# Substitutions in a minibinder against a DUF4920 protein

The target is a DUF4920 domain-containing protein from Robiginitalea.

Target sequence: MYCALLLVLLVPGSAFTQSGADFLAVGAPIAEARAIGADDAPEAARLFDGLQARDSVRSVFRARVVDVCQAKGCWMRLALPEGEPVMVRFKDYGFFVPKDIAGQEVVVSGVAFISEVSEEERRHLAADAGKPEEEIRLIRGVSREPGFEAEGVRIYH

Starting binder sequence: QPKYTAFEAMERLAKEGKLPERGRKLLEEFKRDGRYKKDPTAILDRLLRAGDFELFDLVMDYMYQ

Predicted complex (target, then binder):
């Protein structure tokens, strides 16, 4: 007669999250700070529209993923209420996101900034996209583009 | 963990005839500036800031093969 008592260590069953807002986290933990939501245009507009070149601001904001790097998930673009999506890179390329999260909601924590893109870089990009030389020759001046360096990401289903 | 640095990946792609002309021009620049060989993120940052996602993905894929 064998009484094999498997001592089930209650591994912190408290580690199981049962909320309807489950998320996948990568990078540094995001504090319970309130995120500036992309679908709340006034807050998102204030974040990037108020920045000058070479300025930055630490922020947490929520947005929907437009597309993701198909190599290793090394960058993503997030929708803004107006204008071009914001390019998100991950600090030091030290963590990545799943490649299949386009259309999902994320919260990012890190540094928001405005990038300047030179006339030469803009022309190079247009050439890479296969645009005709006539169109490339019309490209003039510096472009200012929103960017974000993420230290942590939460990915919602 | 990548098998190659971004610099090594570009050199190998060039040797294999798989690096596009714009990448070969960049590699010549990177060879002249020792920063790109010493800093593990410098090349990737340069490609991402340029918005050259095709070249970025090509290099990244080679790094992790």
């Amino acid at each position: 007669m064998y009484c094999a008592l498997l001592l089930v260590l209650l591994v912190p069953g408290s580690a199981f999250t049962q909320s309807g807002a489950d998320f996948l986290a990568v990078g540094a933990p995001i504090a319970e700070a309130r995120a500036i939501g992309a679908d709340d245009a006034p807050e998102a507009a204030r974040l990037f529209d108020g920045l000058q070149a070479r300025d930055s601001v630490r922020s947490v904001f929520r947005a929907r993923v437009v597309d993701v790097c198909q190599a290793k998930g090394c960058w993503m673009r997030l929708a803004l209420p107006e204008g071009e999506p914001v390019m998100v890179r991950f600090k030091d390329y030290g963590f990545f996101v799943p490649k299949d999260i386009a259309g999902q909601e994320v919260v990012v924590s890190g540094v928001a900034f405005i990038s300047e893109v030179s006339e030469e870089e803009r022309r190079h990009l247009a050439a890479d996209a296969g645009k005709p030389e006539e169109e490339i020759r019309l490209i003039r001046g510096v472009s200012r583009e929103p960017g974000f360096e993420a230290e942590g990401v939460r990915i919602y289903h | 963990q990548p098998k190659y640095t971004a610099f090594e990946a570009m050199e190998r792609l060039a040797k294999e005839g798989k690096l596009p002309e714009r990448g070969r021009k960049l590699l010549e620049e990177f060879k002249r500036d020792g920063r790109y060989k010493k800093d593990p993120t410098a090349i990737l940052d340069r490609l991402l800031r340029a918005g050259d996602f095709e070249l970025f993905d090509l290099v990244m894929d080679y790094m992790y093969q």

However plausible they seem, all structures and binding effects here are computed predictions, not measurements.

## Arginine 46 to tyrosine

Q: Would changing arginine 46 to tyrosine loosen the binder's grip?

A: No, its predicted grip tightens. Arg46, on binder helix 4, has no stable partner, whereas tyrosine rests against target Leu125 and Asp128 and hydrogen-bonds to the aspartate. A ring tipped with a hydroxyl probably suits this partly greasy, partly polar helix. This variant becomes the reference, the best design so far, on which new substitutions are made.

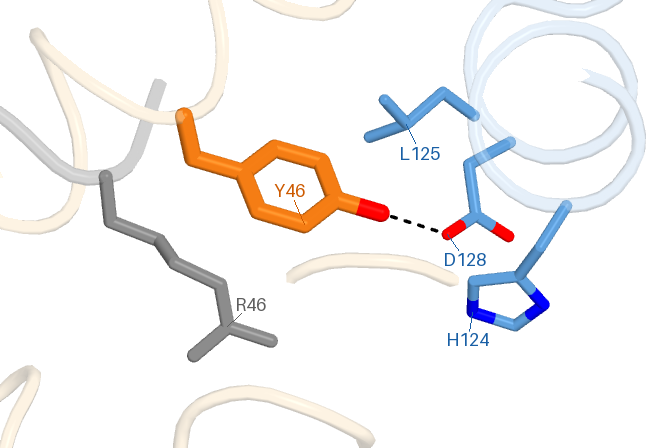
Arginine 46 to tyrosine beside target His124, Leu125 and Asp128, with the old side chain gray, the new one orange and target residues blue. Each close-up shows one of several predicted models, with close polar atoms joined by dashes; some don't hold up in repeat predictions, and the text doesn't count them.

## Tyrosine 46 to asparagine, leucine 48 to isoleucine, phenylalanine 56 to arginine

Q: Do these substitutions cost us any binding?

A: Yes, much predicted binding is lost, and the reference stays. The variant cannot be placed reliably on the target. In the reference, binder Leu48 and Phe56 both touch target Trp75 and Tyr93. A charged arginine may suit that aromatic patch poorly, but no single substitution can be blamed.

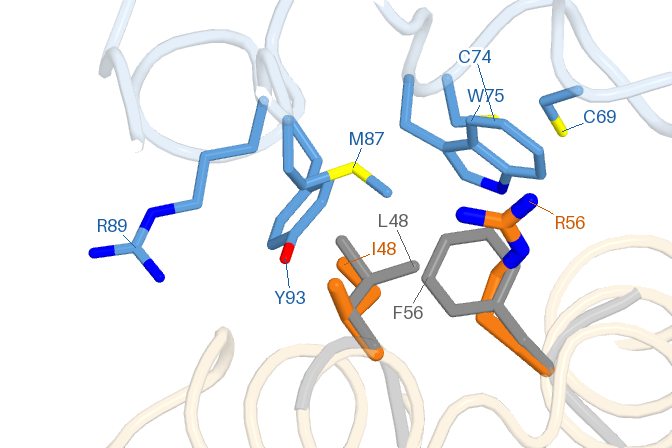
Leucine 48 to isoleucine and phenylalanine 56 to arginine, overlaid on the reference pose near target Cys74, Trp75 and Tyr93.

## Arginine 49 to glutamine

Q: How does predicted affinity respond to changing arginine 49 to glutamine?

A: Predicted affinity rises, making this the reference. On binder helix 4, a salt bridge to target Glu121 gives way to glancing contact with target Ser115 and Val117. The contacts do not explain the gain.

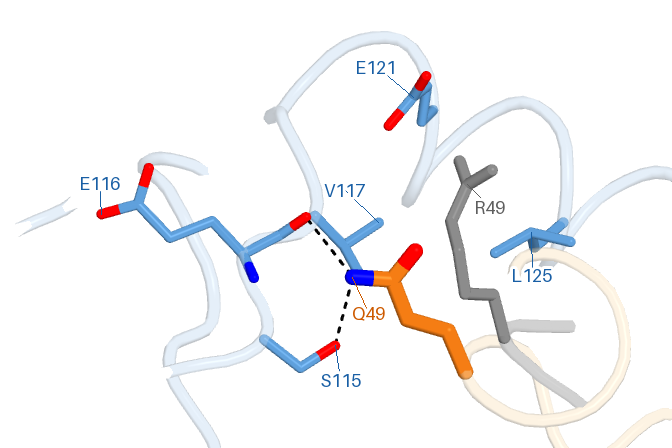
Arginine 49 to glutamine near target Ser115, Val117, Glu121 and Leu125.

## Leucine 48 to methionine, glutamine 49 to arginine, tyrosine 64 to histidine

Q: These substitutions would impair recognition of the target. True?

A: True, predicted recognition suffers greatly, and none is kept. Binder Met48 trades target Tyr93 for Met87, while binder Arg49 regains its salt bridge. His64, on binder helix 5, still touches target Phe96 but lacks tyrosine's hydrogen bond to the target Tyr93 backbone. A poorer hold on Tyr93 may contribute.

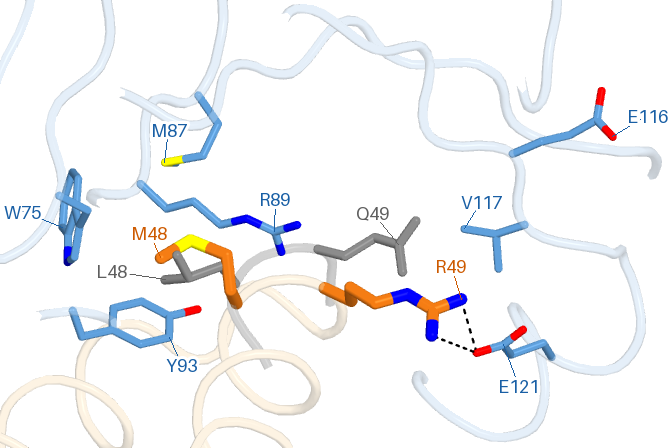
Leucine 48 to methionine and glutamine 49 to arginine near target Trp75, Met87, Tyr93 and Glu121.

## Threonine 41 to valine

Q: Would the threonine 41 to valine variant bind better or worse than the reference?

A: Worse, by prediction, so threonine stays. Either residue on binder helix 4 lies against target Asp92 and Tyr93, but valine has no hydroxyl. The cost may be indirect: binder Asp45 loses a backbone hydrogen bond with target Tyr93, and binder Asp61 its salt bridge to target Lys72.

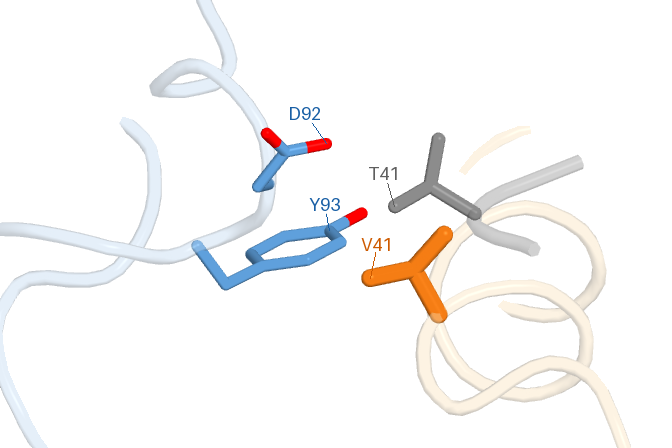
Threonine 41 to valine beside target Asp92 and Tyr93.

## Arginine 22 to leucine, leucine 44 to phenylalanine, tyrosine 46 to phenylalanine

Q: Is this variant worse at binding than the reference?

A: Yes, it is predicted to be far worse and is dropped. In the reference, binder Arg22, Leu44 and Tyr46 touch target Asp128, Tyr93 and Leu125, respectively. The variant removes a charge, adds bulk and loses a hydroxyl, but without a dependable bound structure the cause is unclear.

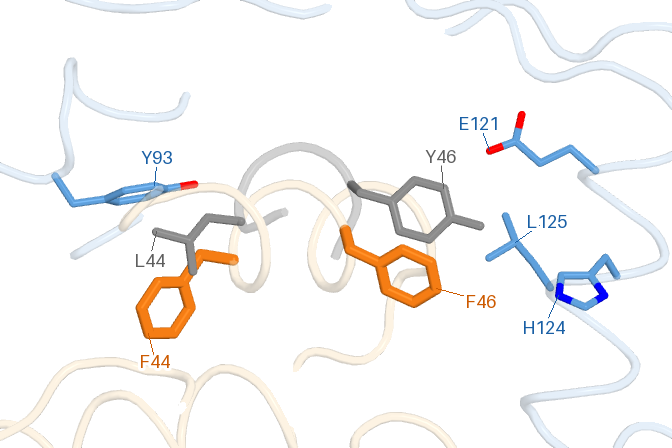
Leucine 44 to phenylalanine and tyrosine 46 to phenylalanine near target Tyr93, His124 and Leu125.

## Leucine 48 to methionine

Q: Would changing leucine 48 to methionine alone loosen the grip?

A: Yes, the modelled grip loosens, so leucine stays. Methionine on binder helix 4 keeps target Trp75 but leaves Tyr93 for Met87, and binder Asp45 loses its backbone hydrogen bond with target Tyr93. Leucine's shorter, branched shape seems to fit better between the rings.

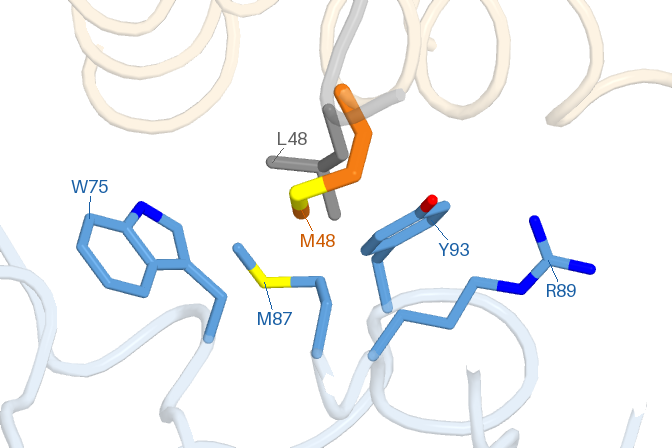
Leucine 48 to methionine among target Trp75, Met87, Arg89 and Tyr93.

## Phenylalanine 53 to tyrosine

Q: Does changing phenylalanine 53 to tyrosine cost any binding?

A: No, predicted binding roughly holds, and the reference is unchanged. Either ring on binder helix 5 sits against target Trp75 and Met87, suggesting that the added hydroxyl is tolerated but contributes little.

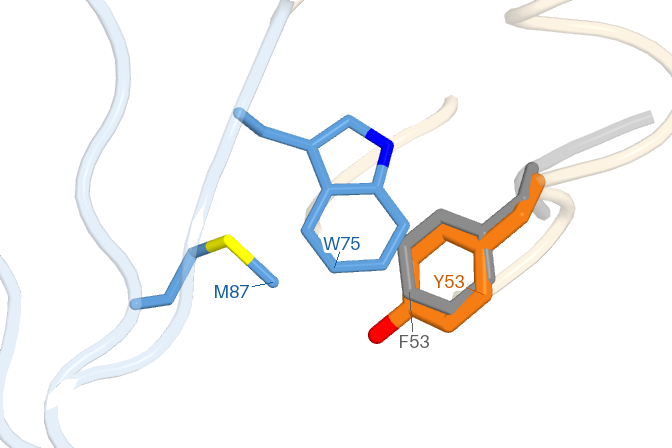
Phenylalanine 53 to tyrosine beside target Trp75 and Met87.

## Leucine 26 to methionine, aspartate 52 to asparagine, aspartate 61 to leucine

Q: What happens to predicted affinity with these substitutions?

A: Predicted affinity rises, and all three carry forward. Two previously unengaged binder positions find partners: Met26 on helix 2 touches target Asp128, while Asn52 in a loop hydrogen-bonds to that residue's backbone and touches target Ala129. Leu61, on binder helix 5, gives up the salt bridge to target Lys72 but lies against both it and Ala71. Removing negative charge near target Asp128 may help, though the individual effects cannot be separated.

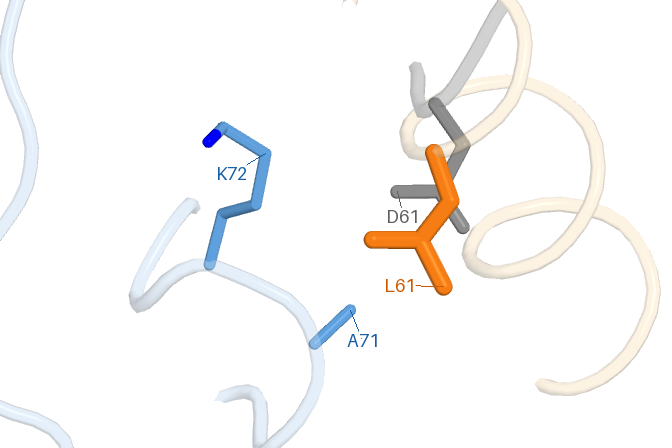
Aspartate 61 to leucine beside target Ala71 and Lys72.

## Arginine 12 to glutamine

Q: Changing arginine 12 to glutamine would impair recognition. True?

A: Not true; predicted recognition stays about level, and the reference stands. Neither residue, on binder helix 1, makes lasting contact with the target, which probably explains why the charge matters little.

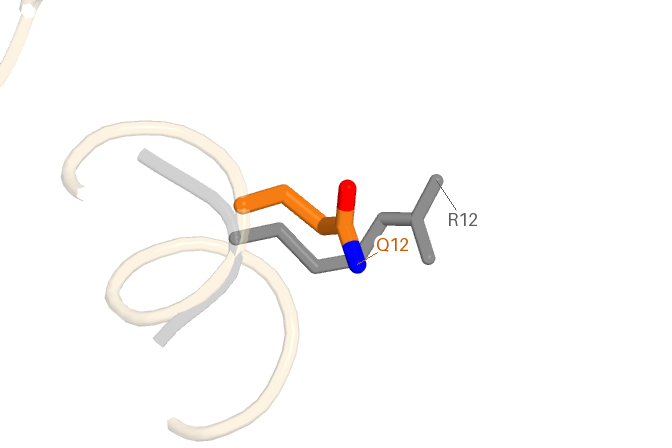
Arginine 12 to glutamine, with no target residue near enough to draw.

## Aspartate 45 to serine

Q: Would the aspartate 45 to serine variant bind better or worse than the reference?

A: Far worse, as computed, so aspartate stays. Asp45, on binder helix 4, forms a salt bridge with target Arg89 and hydrogen-bonds with target Tyr93. Serine only grazes them, presumably because it is shorter and uncharged.

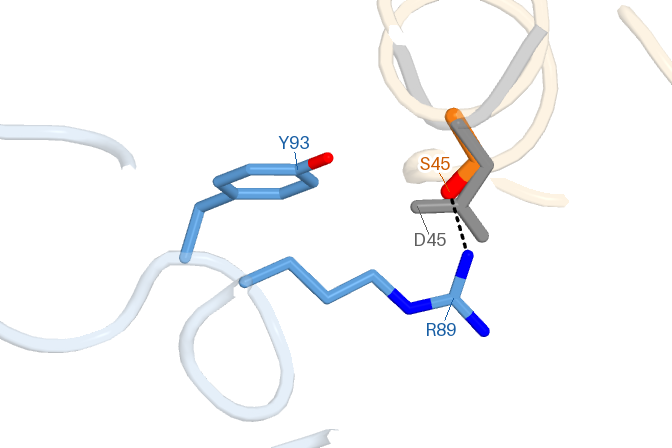
Aspartate 45 to serine beside target Arg89 and Tyr93.

## Tyrosine 46 to valine

Q: Is the tyrosine 46 to valine variant worse at binding than the reference?

A: Yes, predicted binding is much weaker, so tyrosine stays. Valine apparently cannot reach target Leu125 and Asp128. Binder Arg22, Asp45 and Asn52 also lose hydrogen bonds, suggesting that the tyrosine steadies the wider interface.

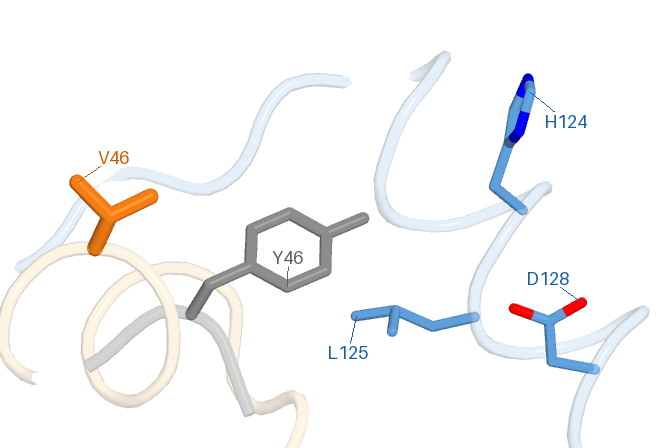
Tyrosine 46 to valine near target His124, Leu125 and Asp128.

## Aspartate 45 to histidine, asparagine 52 to threonine, tyrosine 64 to leucine

Q: If this variant were made, would it lose grip?

A: Yes, its grip is expected to loosen, and it is set aside. Binder His45 hydrogen-bonds to target Arg89 but forms no salt bridge. Binder Thr52 lacks the bond to the target Asp128 backbone, and binder Leu64 keeps target Phe96 but loses Lys72. Any of these losses could contribute.

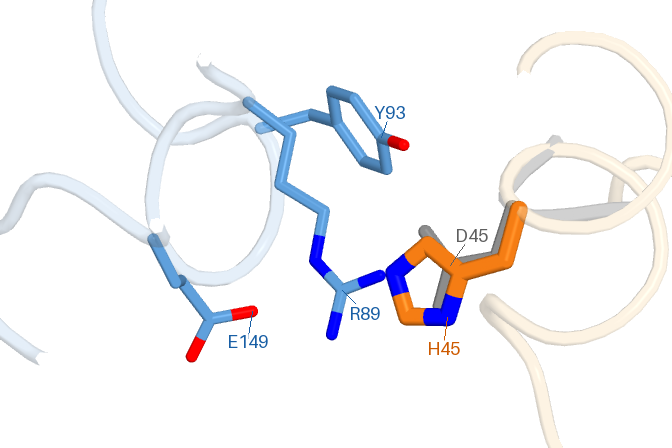
Aspartate 45 to histidine near target Arg89, Tyr93 and Glu149.

## Tyrosine 46 to valine, aspartate 57 to tyrosine, leucine 61 to tyrosine

Q: Do these substitutions cost anything in binding?

A: Yes, the predicted loss is large, and the reference stays. No trustworthy bound arrangement emerges. Valine at binder position 46 is already costly alone, so we cannot judge the new rings on helix 5, which replace residues touching target Ala71.

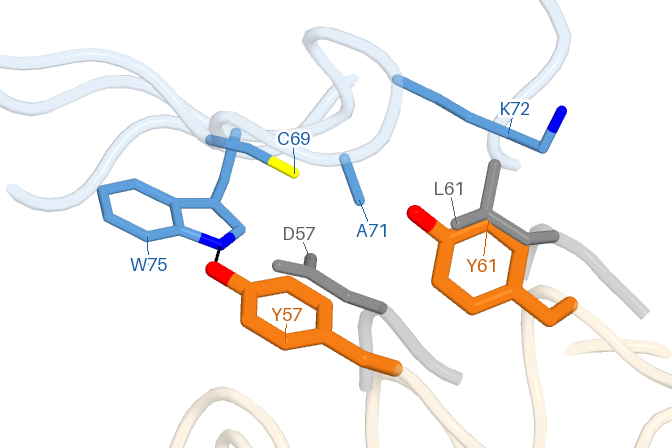
Aspartate 57 to tyrosine and leucine 61 to tyrosine near target Cys69, Ala71, Lys72 and Trp75.

## Phenylalanine 7 to leucine, arginine 12 to glutamine, methionine 60 to isoleucine

Q: How does predicted affinity change with these substitutions?

A: Predicted affinity rises, and this becomes the reference. Leu7 and Gln12, on binder helix 1, have no stable target partners. Ile60, on binder helix 5, keeps target Cys74 and Tyr93 but releases Lys72, and binder Tyr64 regains a hydrogen bond to the target Tyr93 backbone. Branched isoleucine may seat this helix better, though its effect is not isolated.

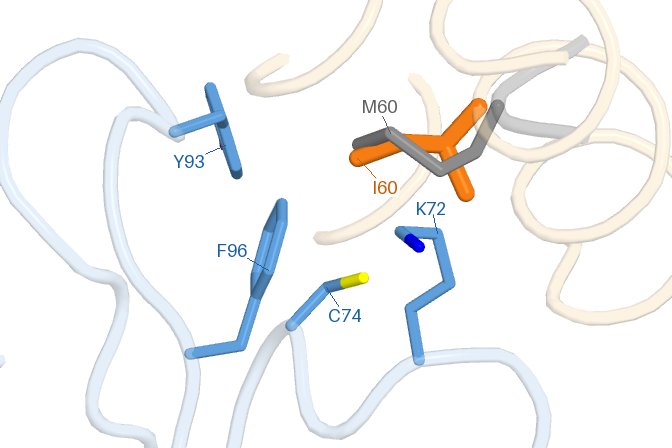
Methionine 60 to isoleucine among target Lys72, Cys74, Tyr93 and Phe96.

## Arginine 22 to lysine, tyrosine 46 to arginine, aspartate 57 to lysine

Q: These substitutions would impair recognition. True?

A: True, predicted recognition falls sharply, and none is kept. The variant's placement is uncertain. It replaces binder Tyr46 and also Arg22, which hydrogen-bonds from helix 2 to the target Ala127 backbone, and it reverses a charge beside target Ala71. Losing the tyrosine probably contributes.

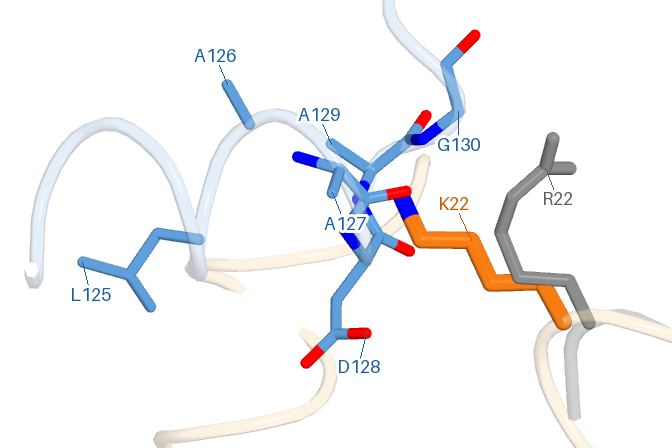
Arginine 22 to lysine, overlaid on the reference pose near target Ala127, Asp128 and Gly130.

## Methionine 26 to leucine, leucine 44 to proline, tyrosine 46 to arginine

Q: Would this variant bind better or worse than the reference?

A: Far worse, by prediction, so the reference stands. Binder Leu26 and Pro44 still touch target Asp128 and Tyr93, respectively, and binder Arg46 meets target Leu125 and forms a salt bridge with Asp128. However, binder Gln49 loses target Leu125, and binder Asn52 its hydrogen bond. Proline may distort helix 4, and arginine may substitute poorly for a ring.

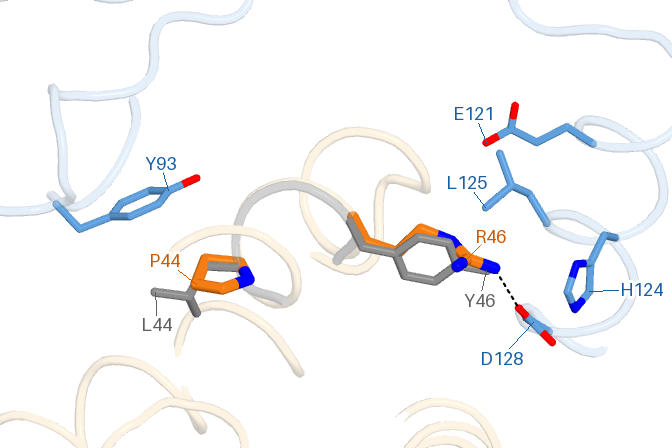
Leucine 44 to proline and tyrosine 46 to arginine near target Tyr93, Leu125 and Asp128.

## The final design

The best design is predicted to bind far better than the start. Its new residues are Leu7, Gln12, Met26, Tyr46, Gln49, Asn52, Ile60 and Leu61.

Final binder sequence: QPKYTALEAMEQLAKEGKLPERGRKMLEEFKRDGRYKKDPTAILDYLLQAGNFELFDLVILYMYQ

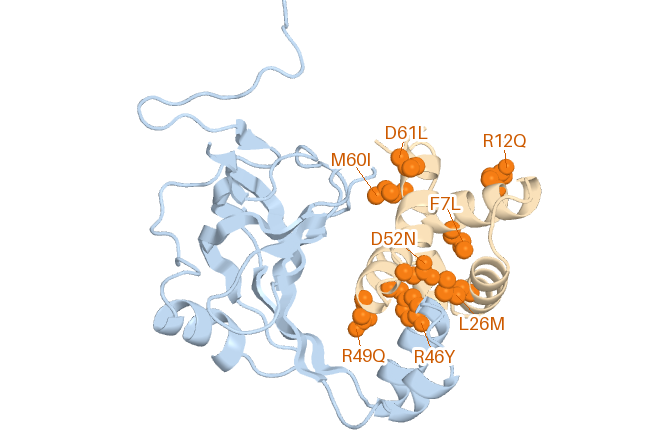
The final complex, with the target pale blue, the binder pale orange and side chains that differ from the start as orange spheres.

## What this target wants

The predictions favor an interface carried by binder helices 4 and 5. The clearest preferences are aspartate at binder position 45, facing target Arg89 and Tyr93, and tyrosine at 46, facing target Leu125 and Asp128. Single substitutions also favor threonine over valine at 41, leucine over methionine at 48 and glutamine over arginine at 49.

Hydrophobic binder residues at 44, 48, 53, 56 and 60 cover target Cys74, Trp75, Met87 and Tyr93, with phenylalanine or tyrosine acceptable at 53. Binder Met26, Asn52, Ile60 and Leu61 are supported only in combination with other substitutions.

The predictions argue against small replacements at binder positions 45 and 46 and, less certainly, against arginine at 56 or proline at 44. Nor do they reward every salt bridge: the one to target Arg89 appears valuable, while those to target Glu121 and Lys72 disappear in variants with better predicted binding.